# An antibody Fv against Enterobacter DNA polymerase V

The starting design was an antibody Fv set against Enterobacter DNA polymerase V, represented by a sequence that may cover just one domain.

Target sequence: MPRSYEIRAAFVEAIQQNQEGYICIRTSDFIASLRKKNWHFTQDDANAWIKQYQPDFADKTTDGSENRYWILRNMGRVF

Starting design: VH: QVQLVQSGAEVKKPGASVKVSCKAFGYTFTQHYMHWVRQAPGQGLEWVGWIDTEDGETNYAQKFQGRVTMTRDTSISTAYMELSRLRSDDTAVYYCAREKNLMIPFDIWGQGTMVTVSS VL: DIQMTQSPSSVSASVGDRVTIACRASESVSVLLNWYQQRPGKAPQLLIYAINILQSGVPSRFSGSGSGTDFTLTINSLQPEDFATYYCQQSYSLPFTFGGGTKLEIK

Folding the sequences together gives this model.
């Protein structure tokens, strides 16, 4: 999986803050952001890329879906 | 332990080139982007560009495009920034800075390299 | 390019004072807003990332707040070692850009 600047930019643009103040990202939001930059990732591609290049984001998915829910480790809360 | 050590101060004439080195210690060099930031005397910080130390991909601020070249040598964990066609307003301290990850930028900085351009 | 505007450019304060420094981005930078401290003659050091998360080793008297385009660094109960220049920086999009700096001087 490439670590292209545009893929990193798409990941950054998809980052959100949840109601508890944690910095988080949904795989589907990352894919949508990638599509705006003409990158076409499957869910498997996107999940593999996050696991490989964003190890500080932990997979906290509770529903078993491949639309994973990733939360920044080491207390990524924003207040 | 984790540190970035830069090459020594340089004095150059207008029109010359300078190449600054930045050697990494205490971490896996290819796992982190390397950025270059400069600071003219008495002035603020200005981002010059970055290099992906793994594959050599670069991105430069527009004002340096065509004059700056960033490279690395993974065998000695060293990044380089070369700035050509120097002019007096390139006089600055040049820093390398490690990006820990996309959320935690510039967590480790080199000591800086003063580049003086004078006729 | 996203322009970062800091205010004030300098502030004079005494040990024990509370100081606030403002930073404004010309467009949203999401949570990718960071603060650096630079002591005279030294390289900058990361102080706060992601608006309000303290870098390891940074004292709790430092705090950050804000959202989107308007951000604040607060230093409670100033100490002698806090007299330095402070820079905000966005890491949302290239080129990464810094505020102009705020010099904090002893009164």
């Amino acid at each position: 999986m490439p670590r292209s600047y545009e893929i990193r930019a798409a990941f950054v643009e998809a980052i959100q803050q949840n109601q508890e103040g944690y910095i988080c990202i949904r795989t589907s939001d990352f894919i949508a952001s990638l599509r705006k930059k003409n990158w076409h990732f499957t869910q498997d591609d996107a999940n593999a890329w996050i696991k490989q290049y964003q190890p500080d984001f932990a997979d906290k998915t509770t529903d078993g879906s491949e639309n994973r829910y990733w939360i920044l480790r080491n207390m990524g809360r924003v207040f | 332990q984790v540190q970035l050590v830069q090459s020594g101060a340089e004095v150059k004439k207008p029109g010359a080139s300078v190449k600054v080195s930045c050697k990494a210690f205490g971490y896996t060099f290819t796992q982190h982007y390397m950025h270059w930031v400069r600071q003219a005397p008495g002035q603020g910080l200005e981002w010059v560009g970055w290099i992906d130390t793994e594959d050599g991909e670069t991105n430069y601020a527009q004002k340096f495009q065509g004059r700056v070249t960033m490279t690395r040598d993974t065998s000695i964990s060293t990044a380089y920034m070369e700035l050509s066609r120097l002019r007096s307003d390139d006089t600055a301290v040049y820093y390398c800075a490690r990006e820990k990850n996309l959320m935690i930028p510039f967590d480790i900085w080199g000591q800086g390299t003063m580049v003086t351009v004078s006729s | 390019d996203i322009q970062m505007t800091q205010s004030p450019s300098s502030v004079s304060a005494s040990v024990g004072d509370r100081v606030t420094i403002a930073c404004r981005a010309s467009e949203s930078v999401s949570v990718l807003l960071n603060w650096y401290q630079q002591r005279p003659g030294k390289a900058p050091q990361l102080l706060i990332y992601a608006i309000n998360i303290l870098q390891s080793g940074v004292p709790s008297r430092f705090s950050g707040s804000g959202s989107g385009t308007d951000f604040t660094l607060t230093i409670n109960s100033l100490q002698p070692e806090d007299f330095a220049t402070y820079y905000c920086q966005q890491s949302y999009s290239l080129p990464f850009t810094f505020g102009g700096g705020t010099k904090l001087e002893i009164k």

All structures and binding outcomes described here came from a structure prediction model, and none was measured. Binder residues carry the prefix VH or VL, while unprefixed residues belong to the target. Numbering runs sequentially along each chain and follows no antibody scheme.

At the start, VH D52 and VH E54 formed salt bridges with R3, in a loop near the target's N-terminus, and VH E99 paired with the helical R8. CDR-H3 covered a largely hydrophobic surface, with VH L102 against F11, V12 and Q54, and VH M103 against I23, F57 and L72. VH W50 and VL L94 both met Y5, while CDR-L2 reached the target's C-terminal tail. This design was the first lead.

## 1. VH E99R and VL N52K

VH E99R reversed the CDR-H3 charge that paired with R8, and VL N52K replaced a CDR-L2 asparagine lying against V78 and F79. Predicted binding was far weaker, and the starting design remained the current lead. The Fv could not be placed reliably. Repulsion from R8 was a plausible cause, although the two mutations were not separated.

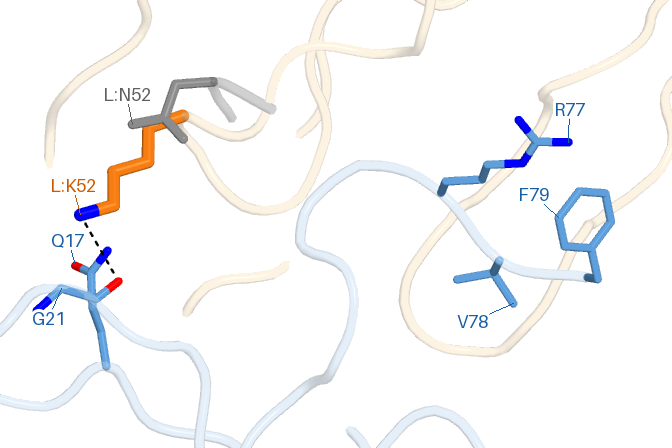
VL N52K is shown near R77, V78 and F79, with the old side chain gray, the new one orange and target residues blue. The close-ups each come from a single predicted structure, whose polar contacts are dashed; the text counts only contacts that most of the models share.

## 2. VL S30F

In CDR-L1, VL S30F put an aromatic ring where serine had only grazed I15. The design underperformed the current lead in silico and was dropped. The ring rested against I15 and Q16, but VH M103 lost contact with F57, suggesting that bulk here disturbed packing elsewhere.

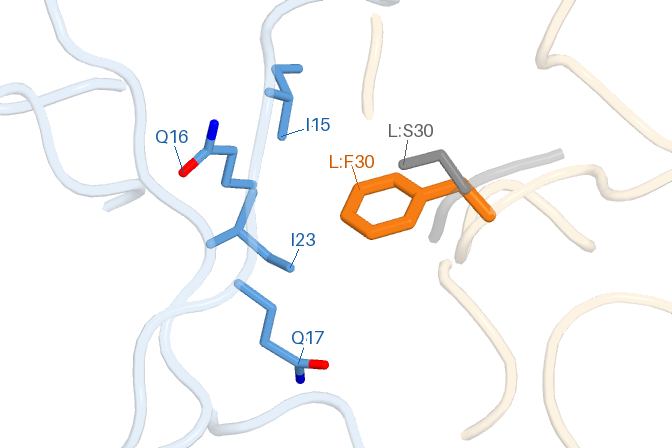
VL S30F is shown with I15, Q16, Q17 and I23.

## 3. VL N52D

VL N52D gave a negative charge to the position beside V78 and F79. Predicted binding was essentially unchanged, and the mutation was not kept. Aspartate formed a salt bridge with R77 in place of the old contacts, and VL I53 left G76. Exposed ion pairs often barely repay the cost of shedding water, which may have applied here.

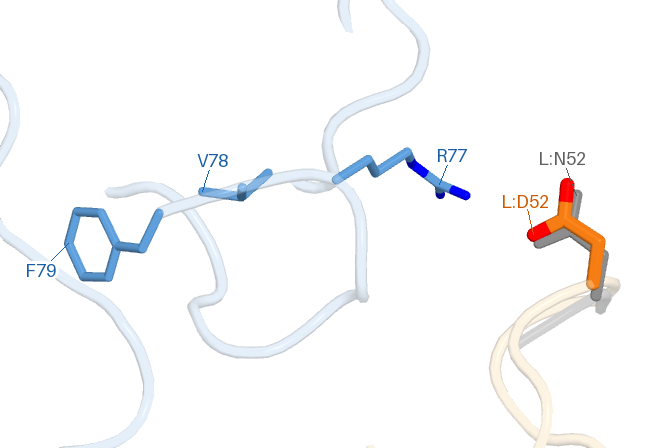
VL N52D is shown with R77, V78 and F79.

## 4. VL N52L

VL N52L made the same neighbor of V78 and F79 hydrophobic. It performed on a par with the current lead in silico, so asparagine stayed. Leucine merely brushed Q17, and VL I53 again lost G76. The tail contacts apparently contributed little.

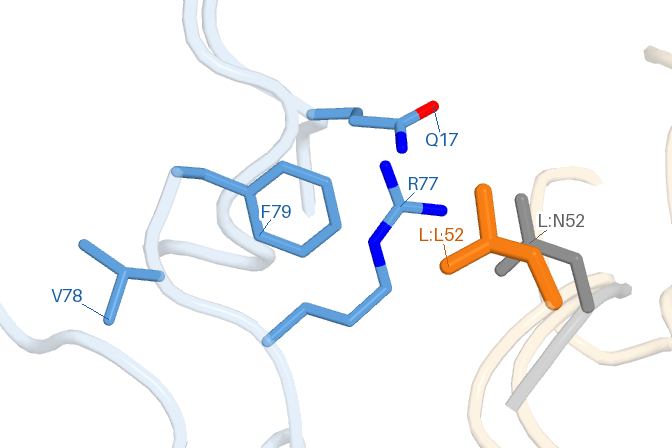
VL N52L is shown with Q17, R77, V78 and F79.

## 5. VL A50L

VL A50L enlarged a CDR-L2 alanine that just reached the strand residue I23. Predicted binding hardly moved, and the current lead stood. Leucine only skimmed I23 and L72. Nearby, VH M103 traded I23 for I15, so the added bulk seemed to redistribute contacts without improving the fit.

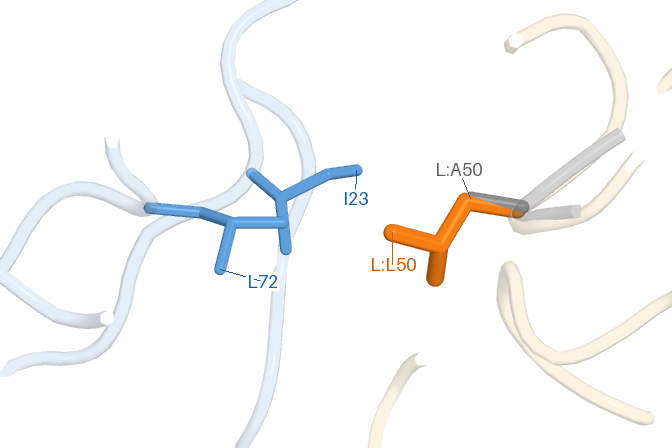
VL A50L is shown with I23 and L72.

## 6. VL S30Y

VL S30Y exchanged the serine at the edge of I15 for tyrosine. The mutation was predicted to weaken binding and was set aside. Tyrosine found no lasting partner, while VH Y33 gained Y5 and VL I53 lost G76. These contacts did not clearly explain the result, but both aromatic rings had fared worse than serine.

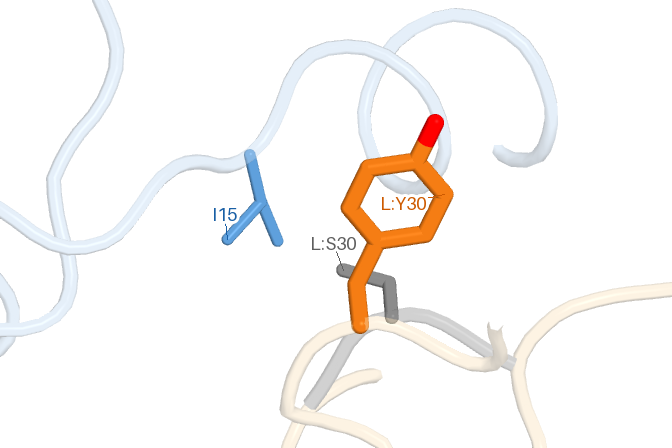
VL S30Y is shown with I15.

## 7. VH L102N and VL I53W

VH L102N put a polar amide where leucine had met F11, V12 and Q54, and VL I53W enlarged the CDR-L2 residue touching G76. The pair underperformed in silico and was not retained. Asparagine contacted R8, V12 and Q54 but not F11, while tryptophan reached Y22 and N74. Losing nonpolar contact with F11 may have mattered, though either mutation could have been responsible.

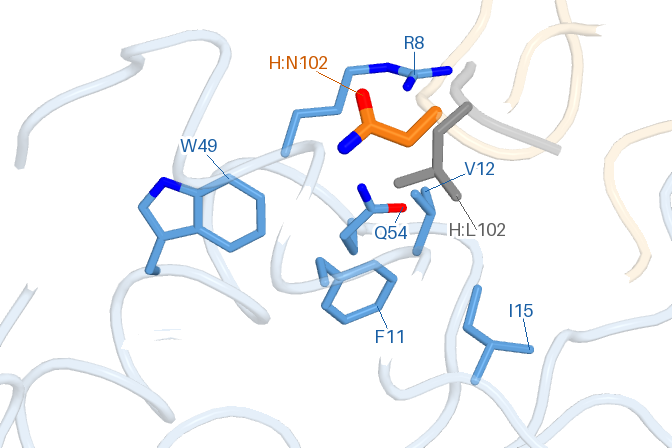
VH L102N is shown with R8, F11, V12 and Q54.

## 8. VH Y33D and VH L102I

VH Y33D replaced a CDR-H1 tyrosine that lay against R3 and R8 and hydrogen-bonded to the R3 backbone. VH L102I moved the branch point of the side chain facing F11, V12 and Q54. Predicted binding was stronger, and this design became the current lead.

In a shifted pose, VH D33 formed a salt bridge with R3. VH I102 kept leucine's partners and added contact with R8 and a backbone hydrogen bond to Q54, while VH E54 gained a hydrogen bond to Y53. Charge pairing and a closer hydrophobic fit could both have helped, so neither mutation could take sole credit.

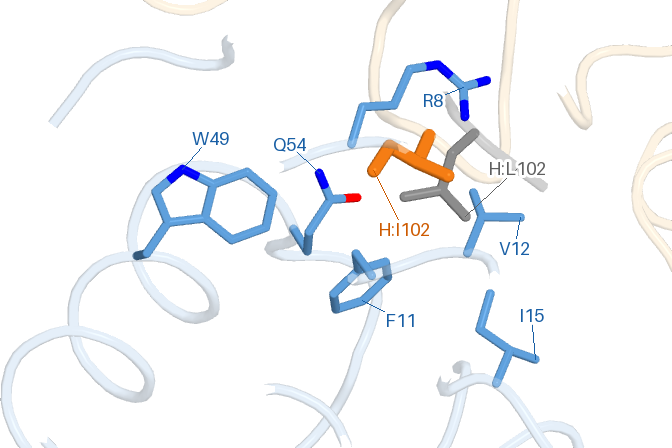
VH L102I is shown with R8, F11, V12 and Q54.

## 9. VH E99I

VH E99I removed an acid that by now made only marginal contact with R8. Predicted binding was weaker, so glutamate stayed. Isoleucine had no persistent target contact, and the pose moved, with VH D33 and VH D52 pairing with R8 and losing their packing against R3. Glutamate may have helped orient the Fv by offsetting the charge of R8.

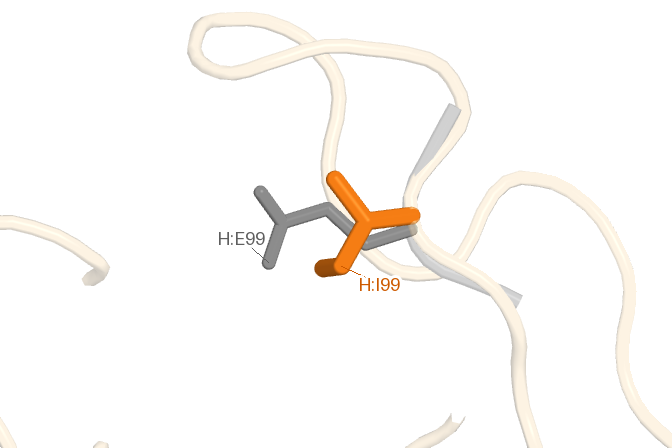
VH E99I is shown with the old binder laid onto the new pose and no target residue close enough to draw.

## 10. VH E54R and VL Y92Q

VH E54R reversed the charge of a CDR-H2 residue bonded to R3 and Y53, and VL Y92Q removed a CDR-L3 ring resting on V12. The design underperformed the current lead in silico and was discarded. The pose shifted, arginine only grazed Q52 and Y53, and VH D33 lost its salt bridge to R3. Glutamine still met V12, with its backbone hydrogen-bonded to R8. A looser hold on R3, the missing ring, or both could have been responsible.

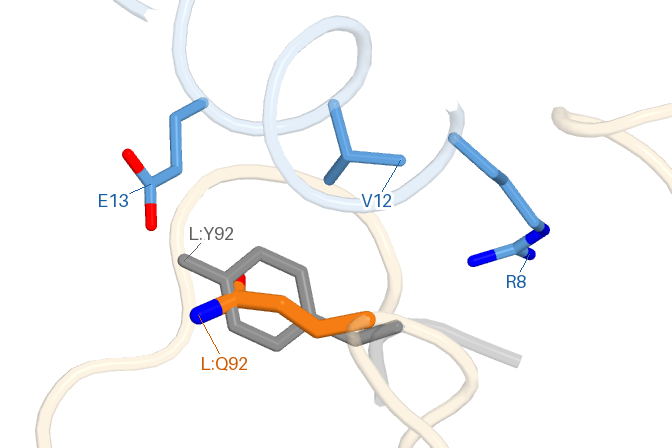
VL Y92Q is shown with R8, V12 and E13.

## 11. VH D52T

VH D52T replaced a CDR-H2 aspartate that lay against R3, paired with its charge and hydrogen-bonded to its backbone. The mutation was predicted to strengthen binding and joined the current lead. Threonine scarcely reached R3, but VH W50 regained a contact with Y5 lost in design 8, and VL I53 met L72. With VH D33 and VH E54 already serving R3, another acid may have crowded like charges together.

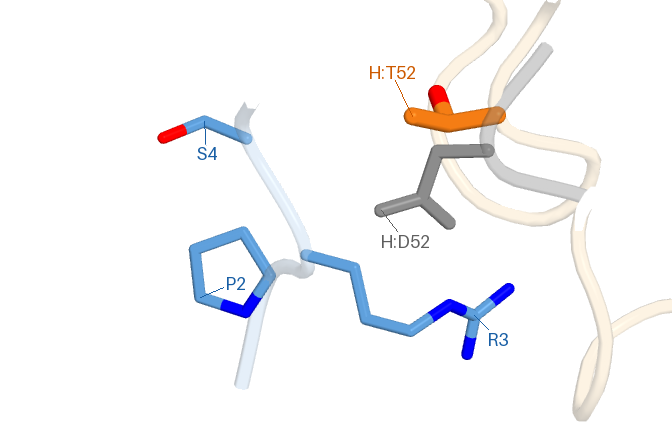
VH D52T is shown with P2, R3 and S4.

## 12. VL S91Y

VL S91Y enlarged a CDR-L3 serine whose backbone hydrogen-bonded to R8. Predicted binding stayed about level, and serine was retained. Tyrosine preserved that bond and leaned against R8, but hydrogen bonds from VH T53 to R3 and from VH I102 to Q54 disappeared. Gains and losses probably offset each other.

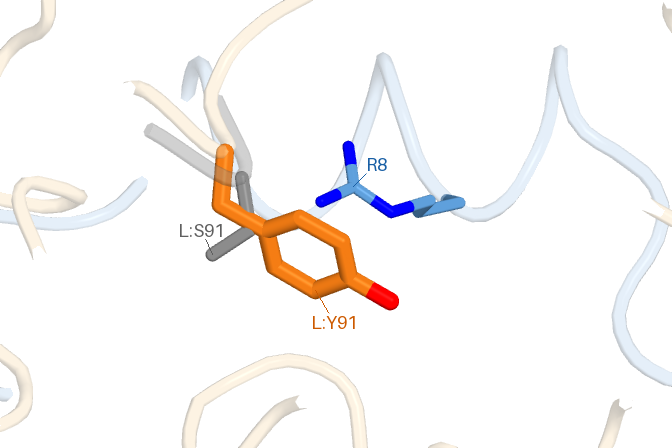
VL S91Y is shown with R8.

## 13. VH E54R

VH E54R, this time alone, replaced the glutamate linked to R3 and Y53. The design roughly matched the current lead in silico and was not adopted. Arginine settled against Y53 in a shifted pose. VH D33 lost R3, while VH E57 picked up R3 and the S4 backbone, perhaps in compensation. Because the lead had changed since design 10, this did not pin that earlier loss on VL Y92Q.

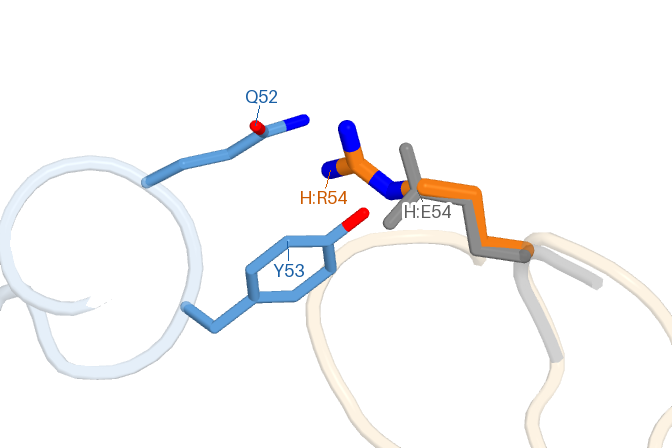
VH E54R is shown with Q52 and Y53, the old binder laid onto the new pose.

## 14. VH I102R and VL I53F

VH I102R put a positive charge where isoleucine had contacted R8, F11 and Q54, and VL I53F placed a ring at the position touching L72, N74 and M75. Together they were predicted to weaken binding severely, and neither was kept. No dependable binding pose emerged. Arginine seemed ill suited to a site between R8 and the nonpolar F11, but phenylalanine might also have contributed.

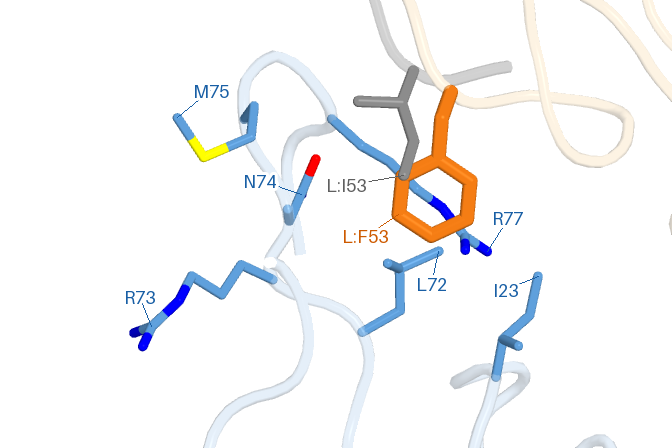
VL I53F is shown with I23, L72, N74 and M75.

## 15. VH N101T

VH N101T altered a CDR-H3 asparagine that hydrogen-bonded to D56 in a target loop. The design outperformed the current lead in silico by a wide margin and replaced it. Threonine kept a hydrogen bond to D56 and also fitted against both Q54 and D56, while VH T52 made fuller contact with R3. Its compact, branched side chain probably suited this loop by providing a hydroxyl and nonpolar surface together.

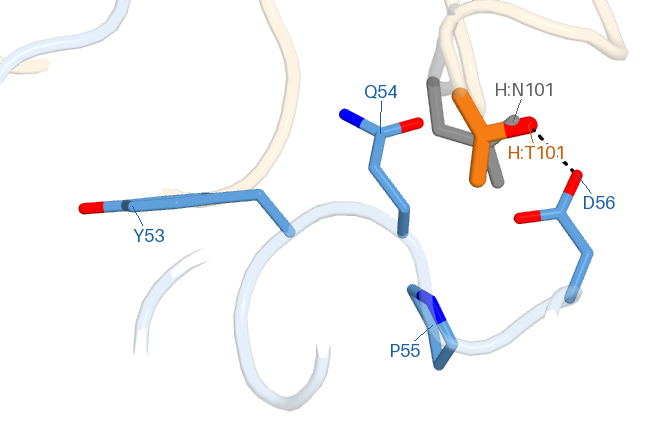
VH N101T is shown with Y53, Q54, P55 and D56.

## 16. VH D33N

VH D33N neutralized the aspartate paired with R3 while nearly preserving its shape. Predicted binding was weaker, and aspartate stayed. Asparagine made only glancing contact, and R3 also lost its bonds to VH T30, VH T53 and VH E54. The charge at VH position 33 appeared to hold R3 within a wider polar network.

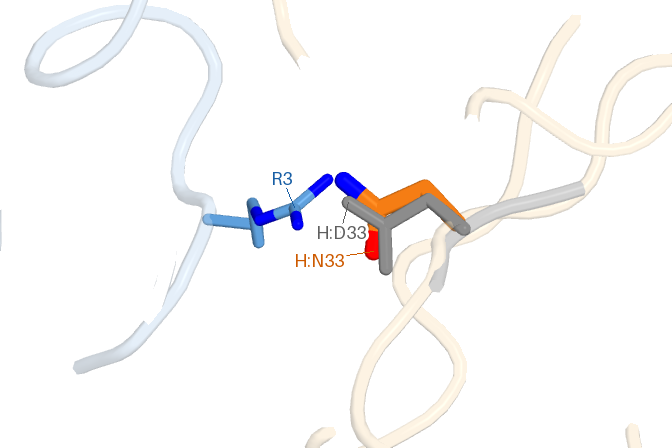
VH D33N is shown with R3.

## 17. VH I102H

VH I102H substituted a polar ring for the isoleucine nestled against R8, F11 and Q54. The design underperformed badly in silico and was rejected. The pose changed, and histidine contacted R8, W49 and Q54 but not F11. Its hydrogen bonds to R8 and Q54 seemingly could not replace aliphatic packing against that phenylalanine.

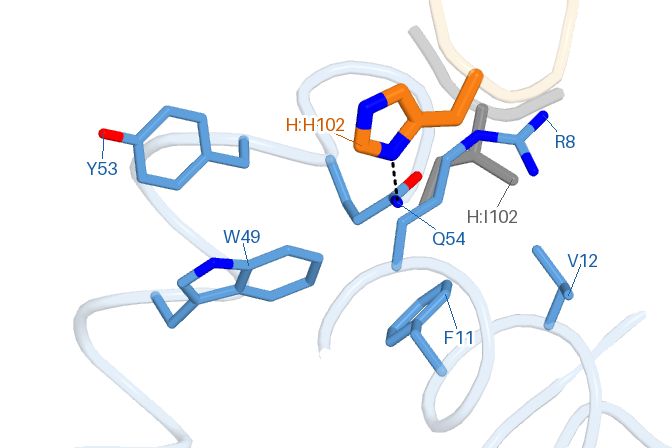
VH I102H is shown with R8, F11, W49 and Q54.

## 18. VH M103Y

VH M103Y replaced the flexible CDR-H3 methionine lying across I23, F57 and L72. Predicted binding was much weaker, leaving the current lead in place. Tyrosine kept F57 and L72, exchanged I23 for I15 and hydrogen-bonded to Q54. However, VH Q31 lost Q52 and Y53, and VH D33 no longer lay against R3. The rigid ring may have been accommodated at the expense of CDR-H1.

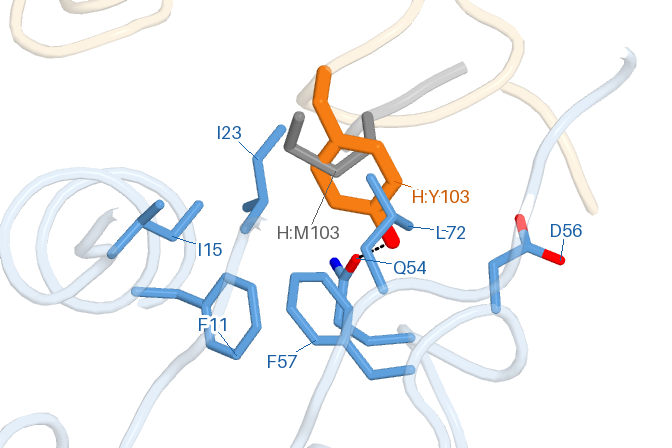
VH M103Y is shown with I15, I23, Q54, F57 and L72.

## The final design and the target's preferences

Design 15 ranked best overall, with predicted binding far stronger than that of the start. It carried VH Y33D, VH D52T, VH N101T and VH L102I, with VL unchanged.

Final design: VH: QVQLVQSGAEVKKPGASVKVSCKAFGYTFTQHDMHWVRQAPGQGLEWVGWITTEDGETNYAQKFQGRVTMTRDTSISTAYMELSRLRSDDTAVYYCAREKTIMIPFDIWGQGTMVTVSS VL: DIQMTQSPSSVSASVGDRVTIACRASESVSVLLNWYQQRPGKAPQLLIYAINILQSGVPSRFSGSGSGTDFTLTINSLQPEDFATYYCQQSYSLPFTFGGGTKLEIK

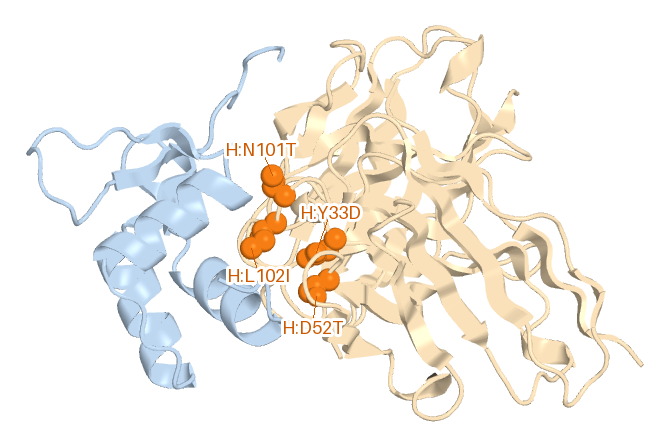
The whole final complex is shown with the target pale blue, the binder pale orange and side chains that differ from the start as orange spheres.

The predictions favored an interface carried by CDR-H3, with threonine at VH 101 against Q54 and D56, an aliphatic residue such as isoleucine at VH 102 against F11, and flexible methionine at VH 103 across I23, F57 and L72. Around R3 and R8, the placement of acids seemed to matter more than their number. Aspartate at VH 33 alongside neutral threonine at VH 52 was preferred, as was glutamate at VH 99, whereas VH 54 tolerated charge reversal as a single mutation.

The predictions argued against polar or basic side chains at VH 102, tyrosine at VH 103, aromatic rings at VL 30, and loss of the acid at VH 33 or VH 99. Single mutations at VL 50 and VL 52 made little difference. A new contact was often offset by losses elsewhere, so each side chain had to be judged by its effect on the whole modelled interface.